The target is the type 1 fimbriae regulatory protein FimB from Cyanobacteriota, possibly a single domain of it.

Target sequence: MNLDAQEPKVEQKGSVLPFPGVRPRLAKAGTSPNKGHEATGRTREYLTPAEIDQLLTAAKRTARNGHRNHMIVLMGYRHGLRVSEIADLRWADVDFQQGTILIRRLKGSHDSTHYLEGDELRGLRRLERENADSPFIFCSSTGAPLASSAISAMIKRTGKGLFRFPIHAHMLRHSCGYYLANKGVDTRTIQAWLGHANIRHTAHYTAMSPTQFKGLWS

Starting binder sequence: MLSKKLRKAIKRLKRSLFLNQAYPKMLIKAIESGDGKKARRTARELEEQLKKFPRRLKRVIRLVEEA

Predicted structure:
């Protein structure tokens, strides 16, 4: 039983064919200089789809809260969420009938409604059954929302030993932006999806994508 | 001795207590950040959670008295 059949026509299946991953040099050049004195220059800006899959699998295997941690990574990645936005997700903002979620962004960013995929809907139903009586999608055993620092720490711990570089929570949002850019999604659509008030952040992802030149010289 | 119904009712009461404590902290944070929209939503949600507490407590009392 799966939720693939619930796809609305508006969803478009989200099926732009995968492109080769963005090379680490470009990600490093596009990210590390923005922080000025980043000491190592070894910090990755984003994860490839394959690296996201590894992180999702690792999160699911945590001894406690594996499903919750898996859903945090999945939704953070697909919807380009900051940790505070993940912590703030509420059941009241989910429409299971329409398969949508209202994404409320940080001050200065734009809210938007996103479609949920079938695996997300199934995973959210499971969390709802396990999570009795909390208004928050991602909560502790007390029903209180997870602290942003706890989400950040979970992501960092989940990635420990998986990769030769440290994982940071902000990589989920960046990975979303790069994925959409590599799929050829136009800049305005990416801006709307991520809630950017400043188009510079969106242009960063699209300026780095080689997709627009693929086949030009064929 | 502790019935399944009473155990569940106590669990719901405990969650209500924790949420009532968490919401004022979230409200202060939203006000300090200057996010008026979030502050108003948080305040309304706090009101909703506070309305649940008397009902949750009353259910526990009733189940204890029936035991």
């Amino acid at each position: 039983m799966n939720l693939d059949a619930q796809e609305p026509k508006v969803e478009q299946k989200g099926s732009v064919l995968p492109f080769p991953g963005v090379r680490p040099r470009l990600a490093k050049a596009g990210t590390s200089p923005n922080k000025g004195h980043e000491a190592t220059g070894r910090t990755r800006e984003y994860l490839t789809p394959a690296e996201i899959d590894q992180l999702l699998t690792a999160a699911k295997r945590t001894a406690r809260n594996g499903h919750r941690n898996h859903m945090i990574v999945l939704m953070g990645y697909r919807h380009g969420l900051r940790v505070s936005e993940i912590a703030d997700l509420r059941w009241a903002d989910v429409d299971f009938q329409q398969g949508t979620i209202l994404i409320r962004r940080l001050k200065g960013s734009h809210d938007s409604t996103h479609y949920l995929e079938g695996d997300e809907l199934r995973g959210l139903r499971r969390l709802e059954r396990e999570n009795a009586d909390s208004p928050f999608i991602f909560c502790s055993s007390t029903g209180a929302p997870l602290a942003s620092s706890a989400i950040s720490a979970m992501i960092k711990r989940t990635g420990k030993g998986l990769f030769r570089f440290p994982i940071h929570a902000h990589m989920l949002r960046h990975s979303c932006g790069y994925y959409l850019a590599n799929k050829g999604v136009d800049t305005r659509t990416i801006q709307a999806w991520l809630g950017h008030a400043n188009i510079r952040h969106t242009a960063h992802y699209t300026a780095m994508s080689p997709t627009q030149f693929k086949g030009l010289w064929s | 001795m502790l019935s399944k119904k009473l155990r569940k009712a106590i669990k719901r009461l405990k969650r209500s207590l924790f949420l009532n404590q968490a919401y004022p902290k979230m409200l202060i944070k939203a006000i300090e950040s200057g996010d008026g929209k979030k502050a108003r939503r948080t305040a309304r949600e706090l009101e909703e959670q506070l309305k649940k507490f008397p009902r949750r407590l009353k259910r526990v009392i009733r189940l204890v008295e029936e035991a």

All structures and effects described here are computed predictions of the binding interface, not measurements.

The first variant carries Y23->H in helix 1 of the binder, where the tyrosine rests against the target's P135 and F136. The result is a large predicted loss of affinity relative to the starting design, which remains the parent. The variant cannot be placed on the target with confidence, so its contacts are unknown. The smaller, more polar histidine is probably a poor cover for this hydrophobic pair.

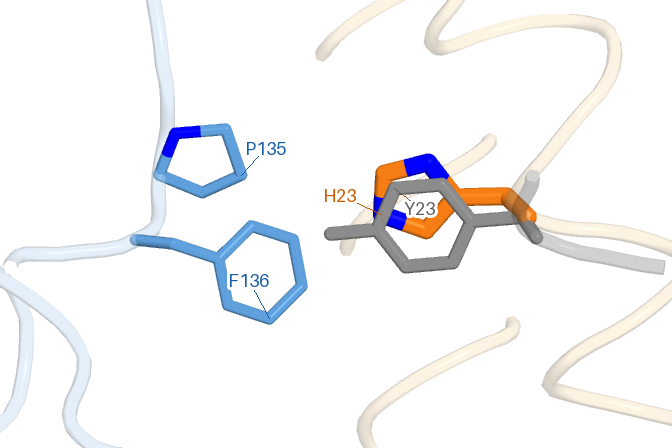
Y23->H beside the target's P135 and F136, with the old side chain in gray, the new one in orange and target residues in blue. Only one of the repeated predictions is pictured each time, with dashes for its possible hydrogen bonds; the description keeps to bonds found in a majority of the models.

L19->I alters a helix 1 leucine that lies against the target's P135 and G143. Compared with the parent, it produces tighter predicted binding and is carried forward. Isoleucine keeps both partners and adds the target's S134, while the binder's A22 comes into contact with the target's P145. Moving the branch closer to the backbone seems to give a better fit to this loop surface at no change in size.

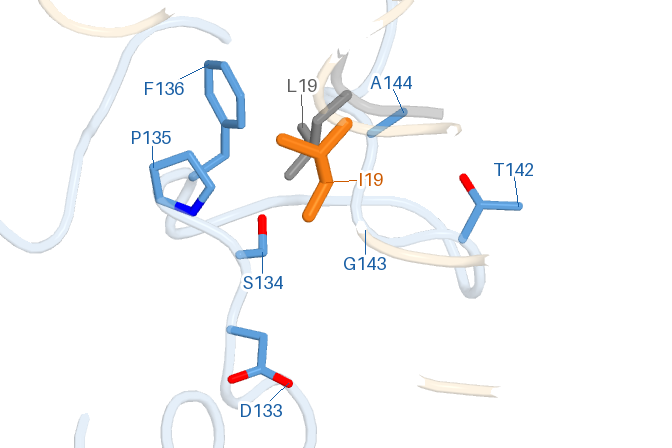
L19->I among target residues D133 to F136 and T142 to A144.

K52->L replaces a helix 2 lysine that only grazes the target's D133. The substitution is expected to leave binding about as it is, and it is not kept. Leucine makes no lasting contact with the target. Although lysine and aspartate carry opposite charges, their marginal encounter apparently contributes little.

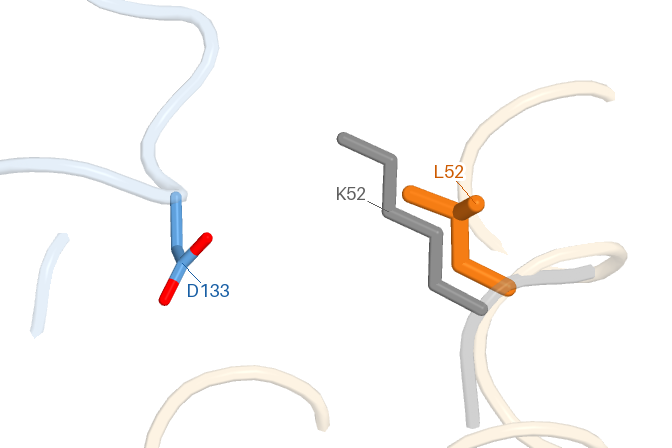
K52->L near the target's D133.

G34->Q falls in the binder's loop, where the glycine backbone forms a hydrogen bond with the target's K107. This variant shows a predicted gain in affinity and becomes the parent. Q34 retains the backbone bond, and the neighboring S33 forms one to K107 as well. No contact is seen for the glutamine side chain, so the benefit may come from a change in the shape or flexibility of the loop.

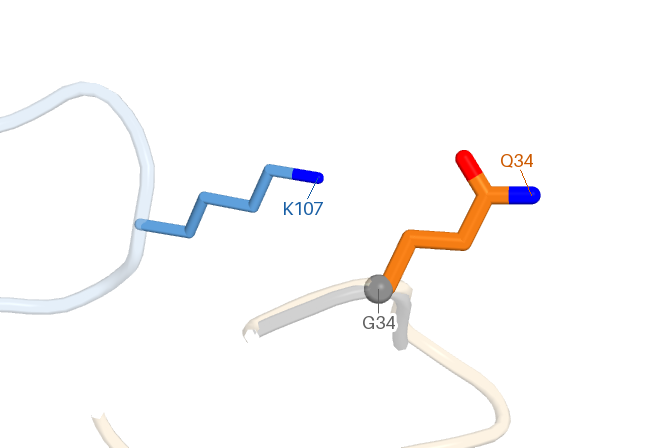
G34->Q near the target's K107.

The next variant combines F18->Y in helix 1 with L46->H in helix 2. The phenylalanine leans on the target's T142, whereas the leucine has no stable target contact. Together the substitutions produce tighter modelled binding than the parent, and both are carried forward. Y18 still meets T142, and H46 makes no sustained contact with the target. The contacts do not explain the gain, and neither substitution can be credited alone.

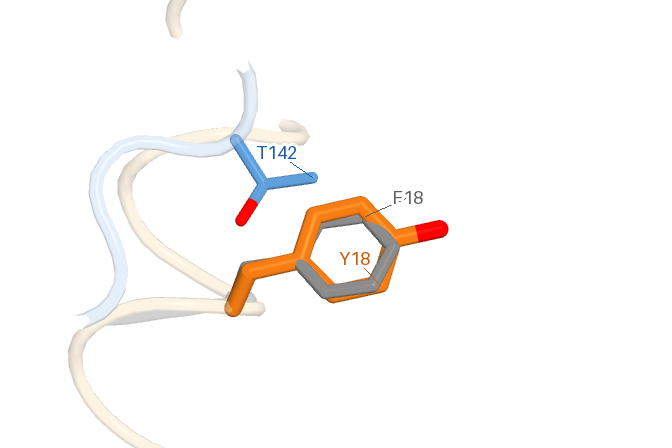
F18->Y beside the target's T142.

E45->T removes a helix 2 glutamate that lies along the target's R90 and forms a salt bridge with it. This is expected to weaken binding greatly, and the parent is retained. The binder adopts a different pose, in which T45 touches the target's A144. Threonine has neither the charge nor the reach of glutamate, which suggests that the pairing with R90 helps set the binder's orientation.

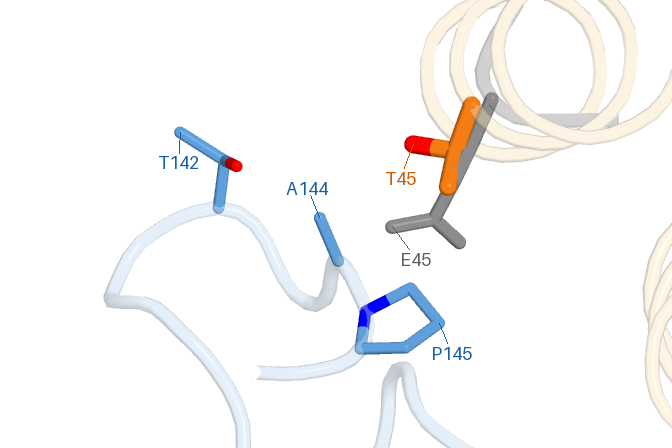
E45->T with the target's T142, A144 and P145, the earlier binder superposed on the new pose.

M26->F changes a helix 1 methionine in contact with the target's F136. The variant suffers a large predicted loss of affinity and is set aside. Phenylalanine still touches F136 and also reaches the target's P145, so the loss is not evident from the contacts. One possibility is that a flexible methionine adapts to this hydrophobic site in a way that a rigid ring cannot.

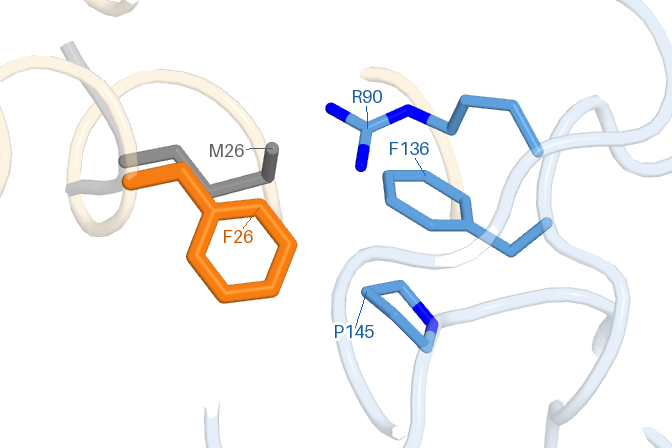
M26->F with the target's R90, F136 and P145.

R41->P replaces a helix 2 arginine that rests against the target's R104 despite their shared positive charge. It produces looser predicted binding than the parent and is not adopted. P41 has no persistent target contact, although the binder's K37 gains a hydrogen bond to the backbone of the target's S109. Any relief from charge repulsion is probably outweighed by the lost contact and by proline's tendency to disrupt a helix.

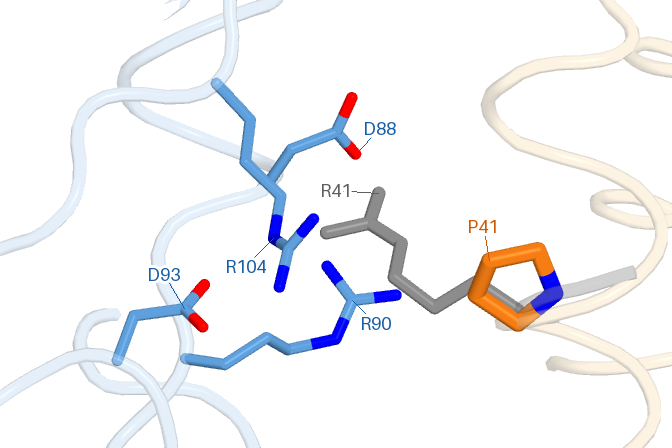
R41->P near the target's D88, R90, D93 and R104.

R15->P affects a helix 1 arginine that donates a hydrogen bond to the backbone of the target's S141 and lies against T142. The substitution is expected to weaken binding, so the parent stands. Proline only brushes T142 and cannot form the hydrogen bond. The binder's R12 also loses its salt bridge to the target's D133, while its Y23 regains contact with the target's P135. The cost likely reflects these lost polar interactions, perhaps together with local distortion of the helix.

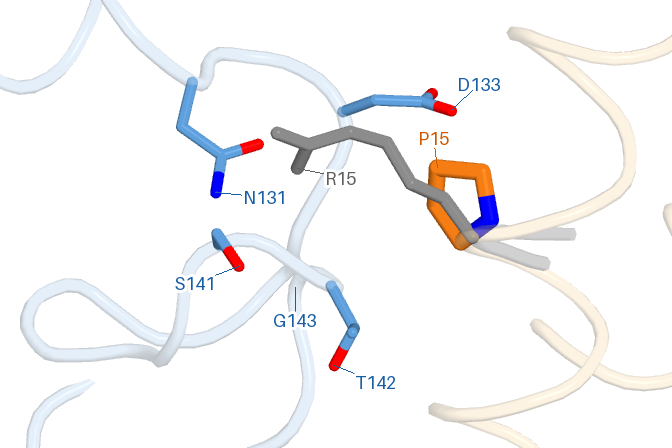
R15->P with the target's N131, D133 and S141 to G143.

Y18->R and R41->K are introduced together, at binder positions that touch the target's T142 and R104, respectively. The outcome is a large predicted drop in affinity, and neither is kept. R18 maintains contact with T142. K41 still meets R104, but its charge now lies close to the target's R90 as well. Greater repulsion at this basic patch is plausible, although the effect cannot be separated from that of the added positive charge at position 18.

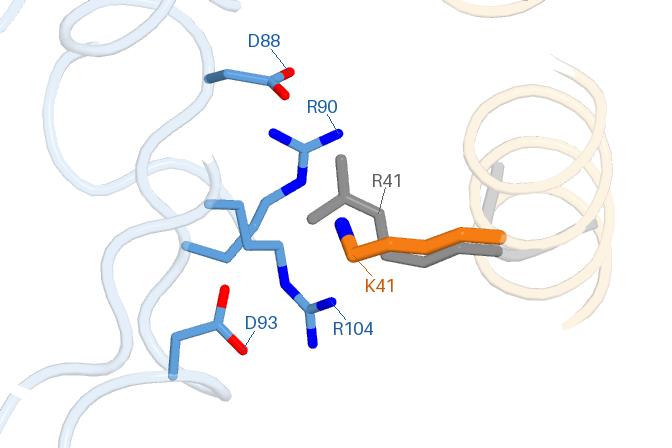
R41->K near the target's D88, R90, D93 and R104.

Another variant pairs Y18->L with R41->Y, again replacing the binder's partners for the target's T142 and R104. It produces looser computed binding than the parent and is discarded. Both contacts survive, and the like-charge pairing at position 41 disappears. The contacts therefore offer no clear reason for the loss, which could stem from either substitution. Removing the charge beside R104 is not enough to improve this combination.

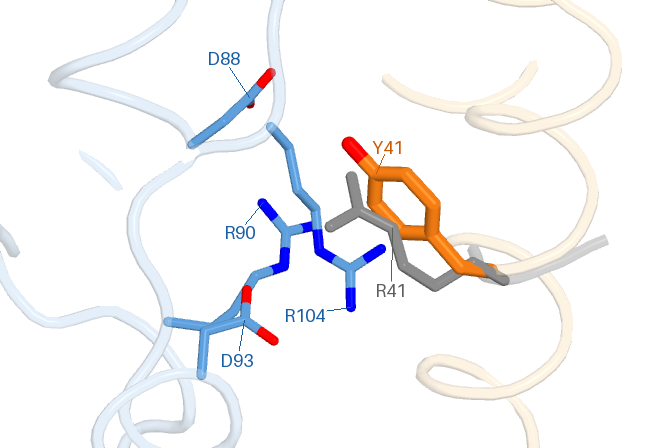
R41->Y near the target's D88, R90, D93 and R104.

Y18->H changes only the binder tyrosine that sits against the target's T142. It is expected to leave binding essentially unchanged, and the parent keeps its tyrosine. Histidine makes the same contact with T142. A smaller, more polar ring thus appears adequate here, in contrast to the same exchange at position 23, which faces a more hydrophobic part of the target.

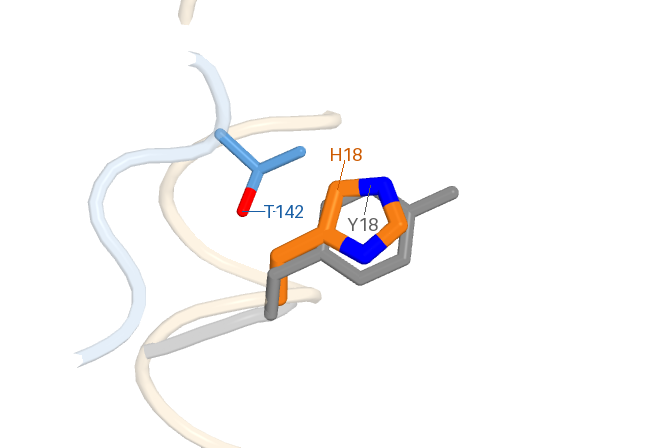
Y18->H beside the target's T142.

I19->F and R41->W place large aromatic groups in both binder helices. In the parent, the isoleucine contacts the target's S134, P135 and G143, and the arginine contacts its R104. Predicted affinity falls sharply, and the variant is dropped. No reliable binding pose emerges, so the new contacts cannot be assessed. Crowding at the closely fitted position 19 is one possible cause, but the tryptophan could also be responsible.

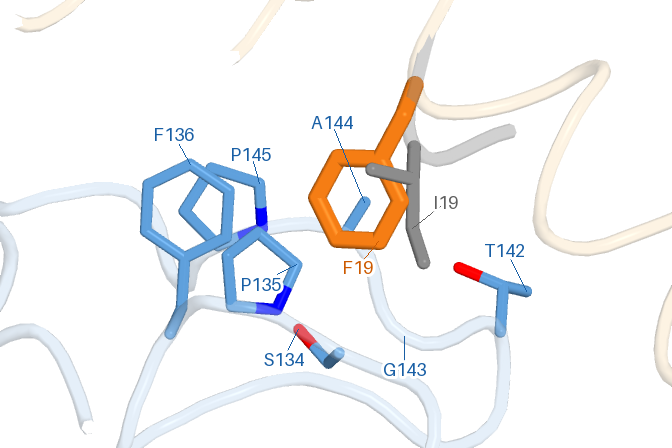
I19->F with target residues S134 to F136 and T142 to P145, the variant superposed on the parent's pose.

E45->Y and Q49->E both lie in helix 2, where the glutamate forms a salt bridge with the target's R90 and the glutamine rests on its P135. The pair produces much looser predicted binding than the parent and is not retained. The pose shifts, bringing Y45 against the target's D133, T142 and G143 and leaving E49 in only faint contact with P145. The binder also loses the hydrogen bond from R15 to the target's S141, the contact of I19 with S134, and the salt bridge from R56 to D133. As with E45->T, displacement accompanies loss of the R90 pairing, though the new charge at position 49 may contribute.

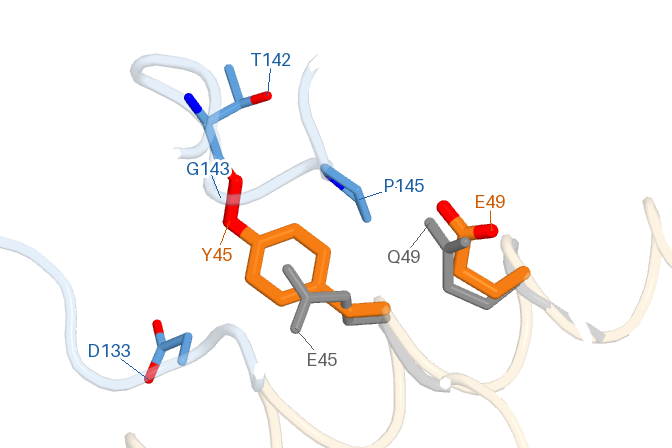
E45->Y and Q49->E with the target's D133, T142, G143 and P145, the earlier binder superposed on the new pose.

A22->W enlarges a helix 1 alanine that touches the target's P145. The substitution is expected to weaken binding substantially and is left out. Tryptophan contacts the target's A144 in addition to P145, but the extra coverage brings no net benefit. The helix probably approaches this loop too closely to accommodate an indole ring without strain.

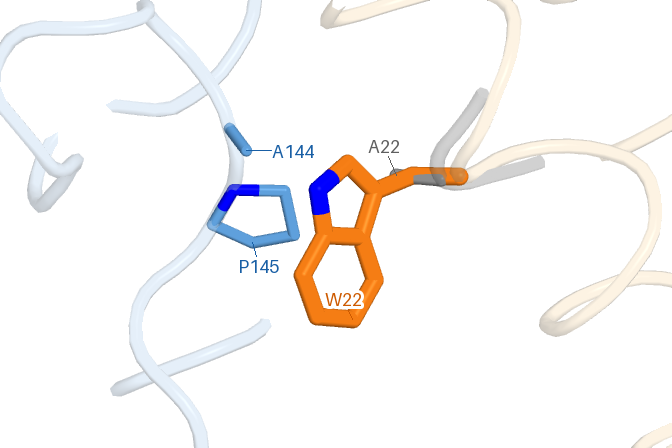
A22->W beside the target's A144 and P145.

Y18->S removes the binder's aromatic ring next to the target's T142. Predicted affinity is roughly at parity with the parent, which stays in place. Serine remains in contact with T142 and forms a hydrogen bond with it, while the binder's R15 gains one to the target's N131. Either these bonds offset the lost bulk, or the ring contributes little to begin with.

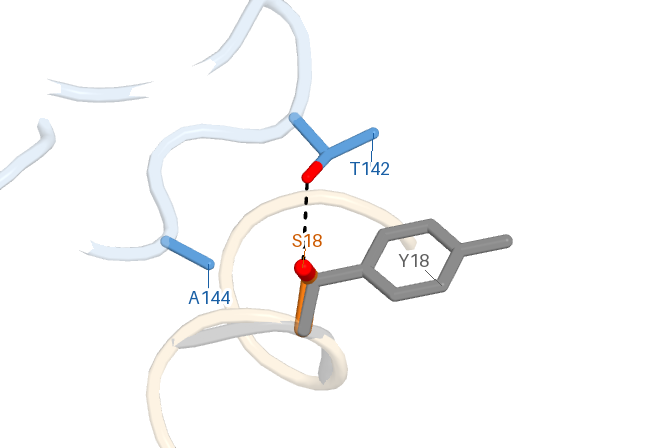
Y18->S with the target's T142 and A144, the earlier binder superposed on the new pose.

R15->Y replaces the binder arginine that bonds to the backbone of the target's S141 and contacts T142. It produces much looser modelled binding than the parent and is not taken forward. Tyrosine touches the target's D133, S134, T142 and G143 and forms hydrogen bonds with S134, including its backbone, but the bond to S141 is gone. Since proline also loses that bond, arginine's long, positively charged donor seems better suited to this site than a broader set of neutral contacts.

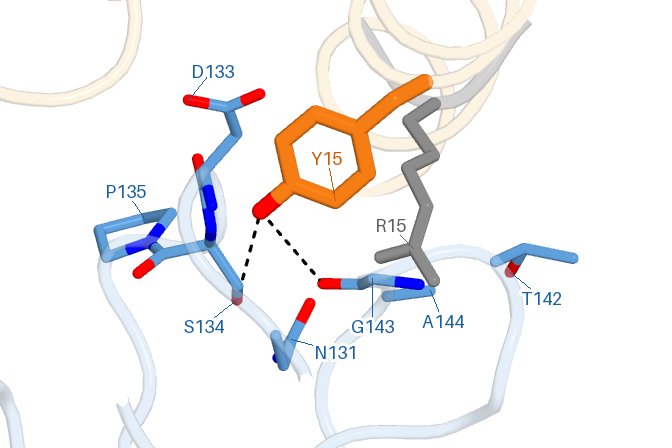
R15->Y among the target's N131, D133 to P135 and T142 to A144.

I19->L is combined with K38->E in helix 2. The isoleucine contacts the target's S134, P135 and G143, and the lysine forms a salt bridge with the target's D88. The pair is expected to weaken binding greatly, and the parent is unchanged. L19 trades S134 for F136, while E38 gains a salt bridge to the target's R90 but sits near the like-charged D88. The binder's R15 exchanges its packing against the target's T142 for a bond to that residue's backbone and a contact with D133. The binder's R41 now touches R90, and its Q49 leaves P135. Leucine was already the less favorable residue at position 19, and the charge reversal may add to that penalty, but their shares are unresolved.

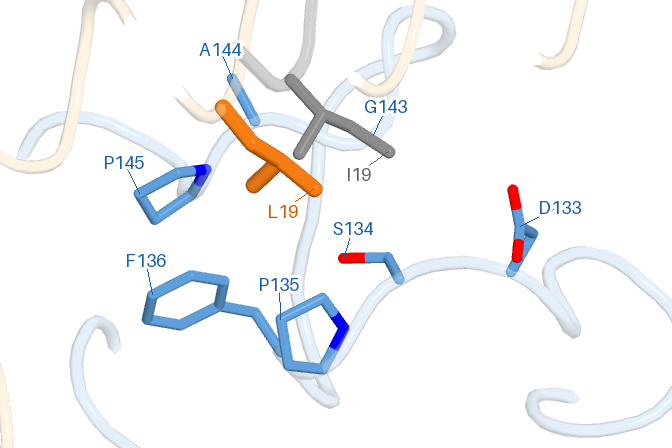
I19->L among target residues D133 to F136 and G143 to P145.

The best design overall carries F18->Y, L19->I, G34->Q and L46->H. It is predicted to bind far more tightly than the starting design, with a confidently modelled interface.

Final binder sequence: MLSKKLRKAIKRLKRSLYINQAYPKMLIKAIESQDGKKARRTAREHEEQLKKFPRRLKRVIRLVEEA

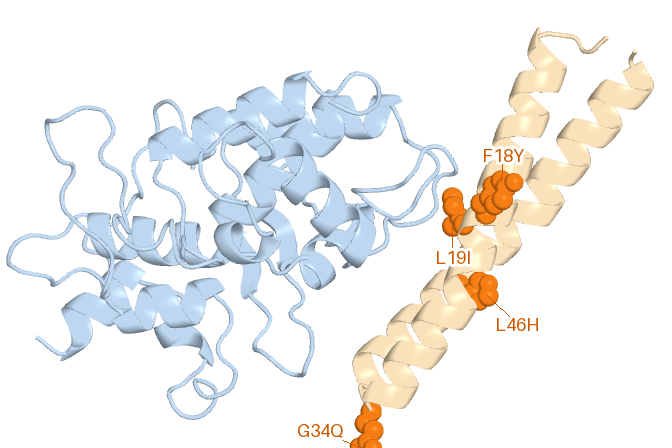
The final complex, with the target in pale blue, the binder in pale orange and the side chains that differ from the start as orange spheres.

The predictions favor a binder that fits closely against the target's loop segments D133 to F136 and S141 to P145. In helix 1, this means isoleucine at position 19, a small alanine at 22 facing P145, and tyrosine at 23 and flexible methionine at 26 against F136. Arginine is preferred at 15, where it reaches the backbone of S141. Position 18 is more permissive, accepting tyrosine, histidine or serine beside T142. Glutamine is favored over glycine at loop position 34, although the bonds to the target's K107 do not persist in the final model.

Around this core, the models favor complementary charges, above all glutamate at binder position 45 for the target's R90. The binder's K38 pairs with D88, its R12 and R56 pair with D133, and its Q49 covers P135, though none of these is tested alone. No variant that replaces R41 improves on its parent, despite the like charge of the target's R104. The predictions argue against bulky rings at positions 22 and 26, histidine at 23, proline at 15 or 41, and giving up R15 or E45 in exchange for new contacts elsewhere on the target.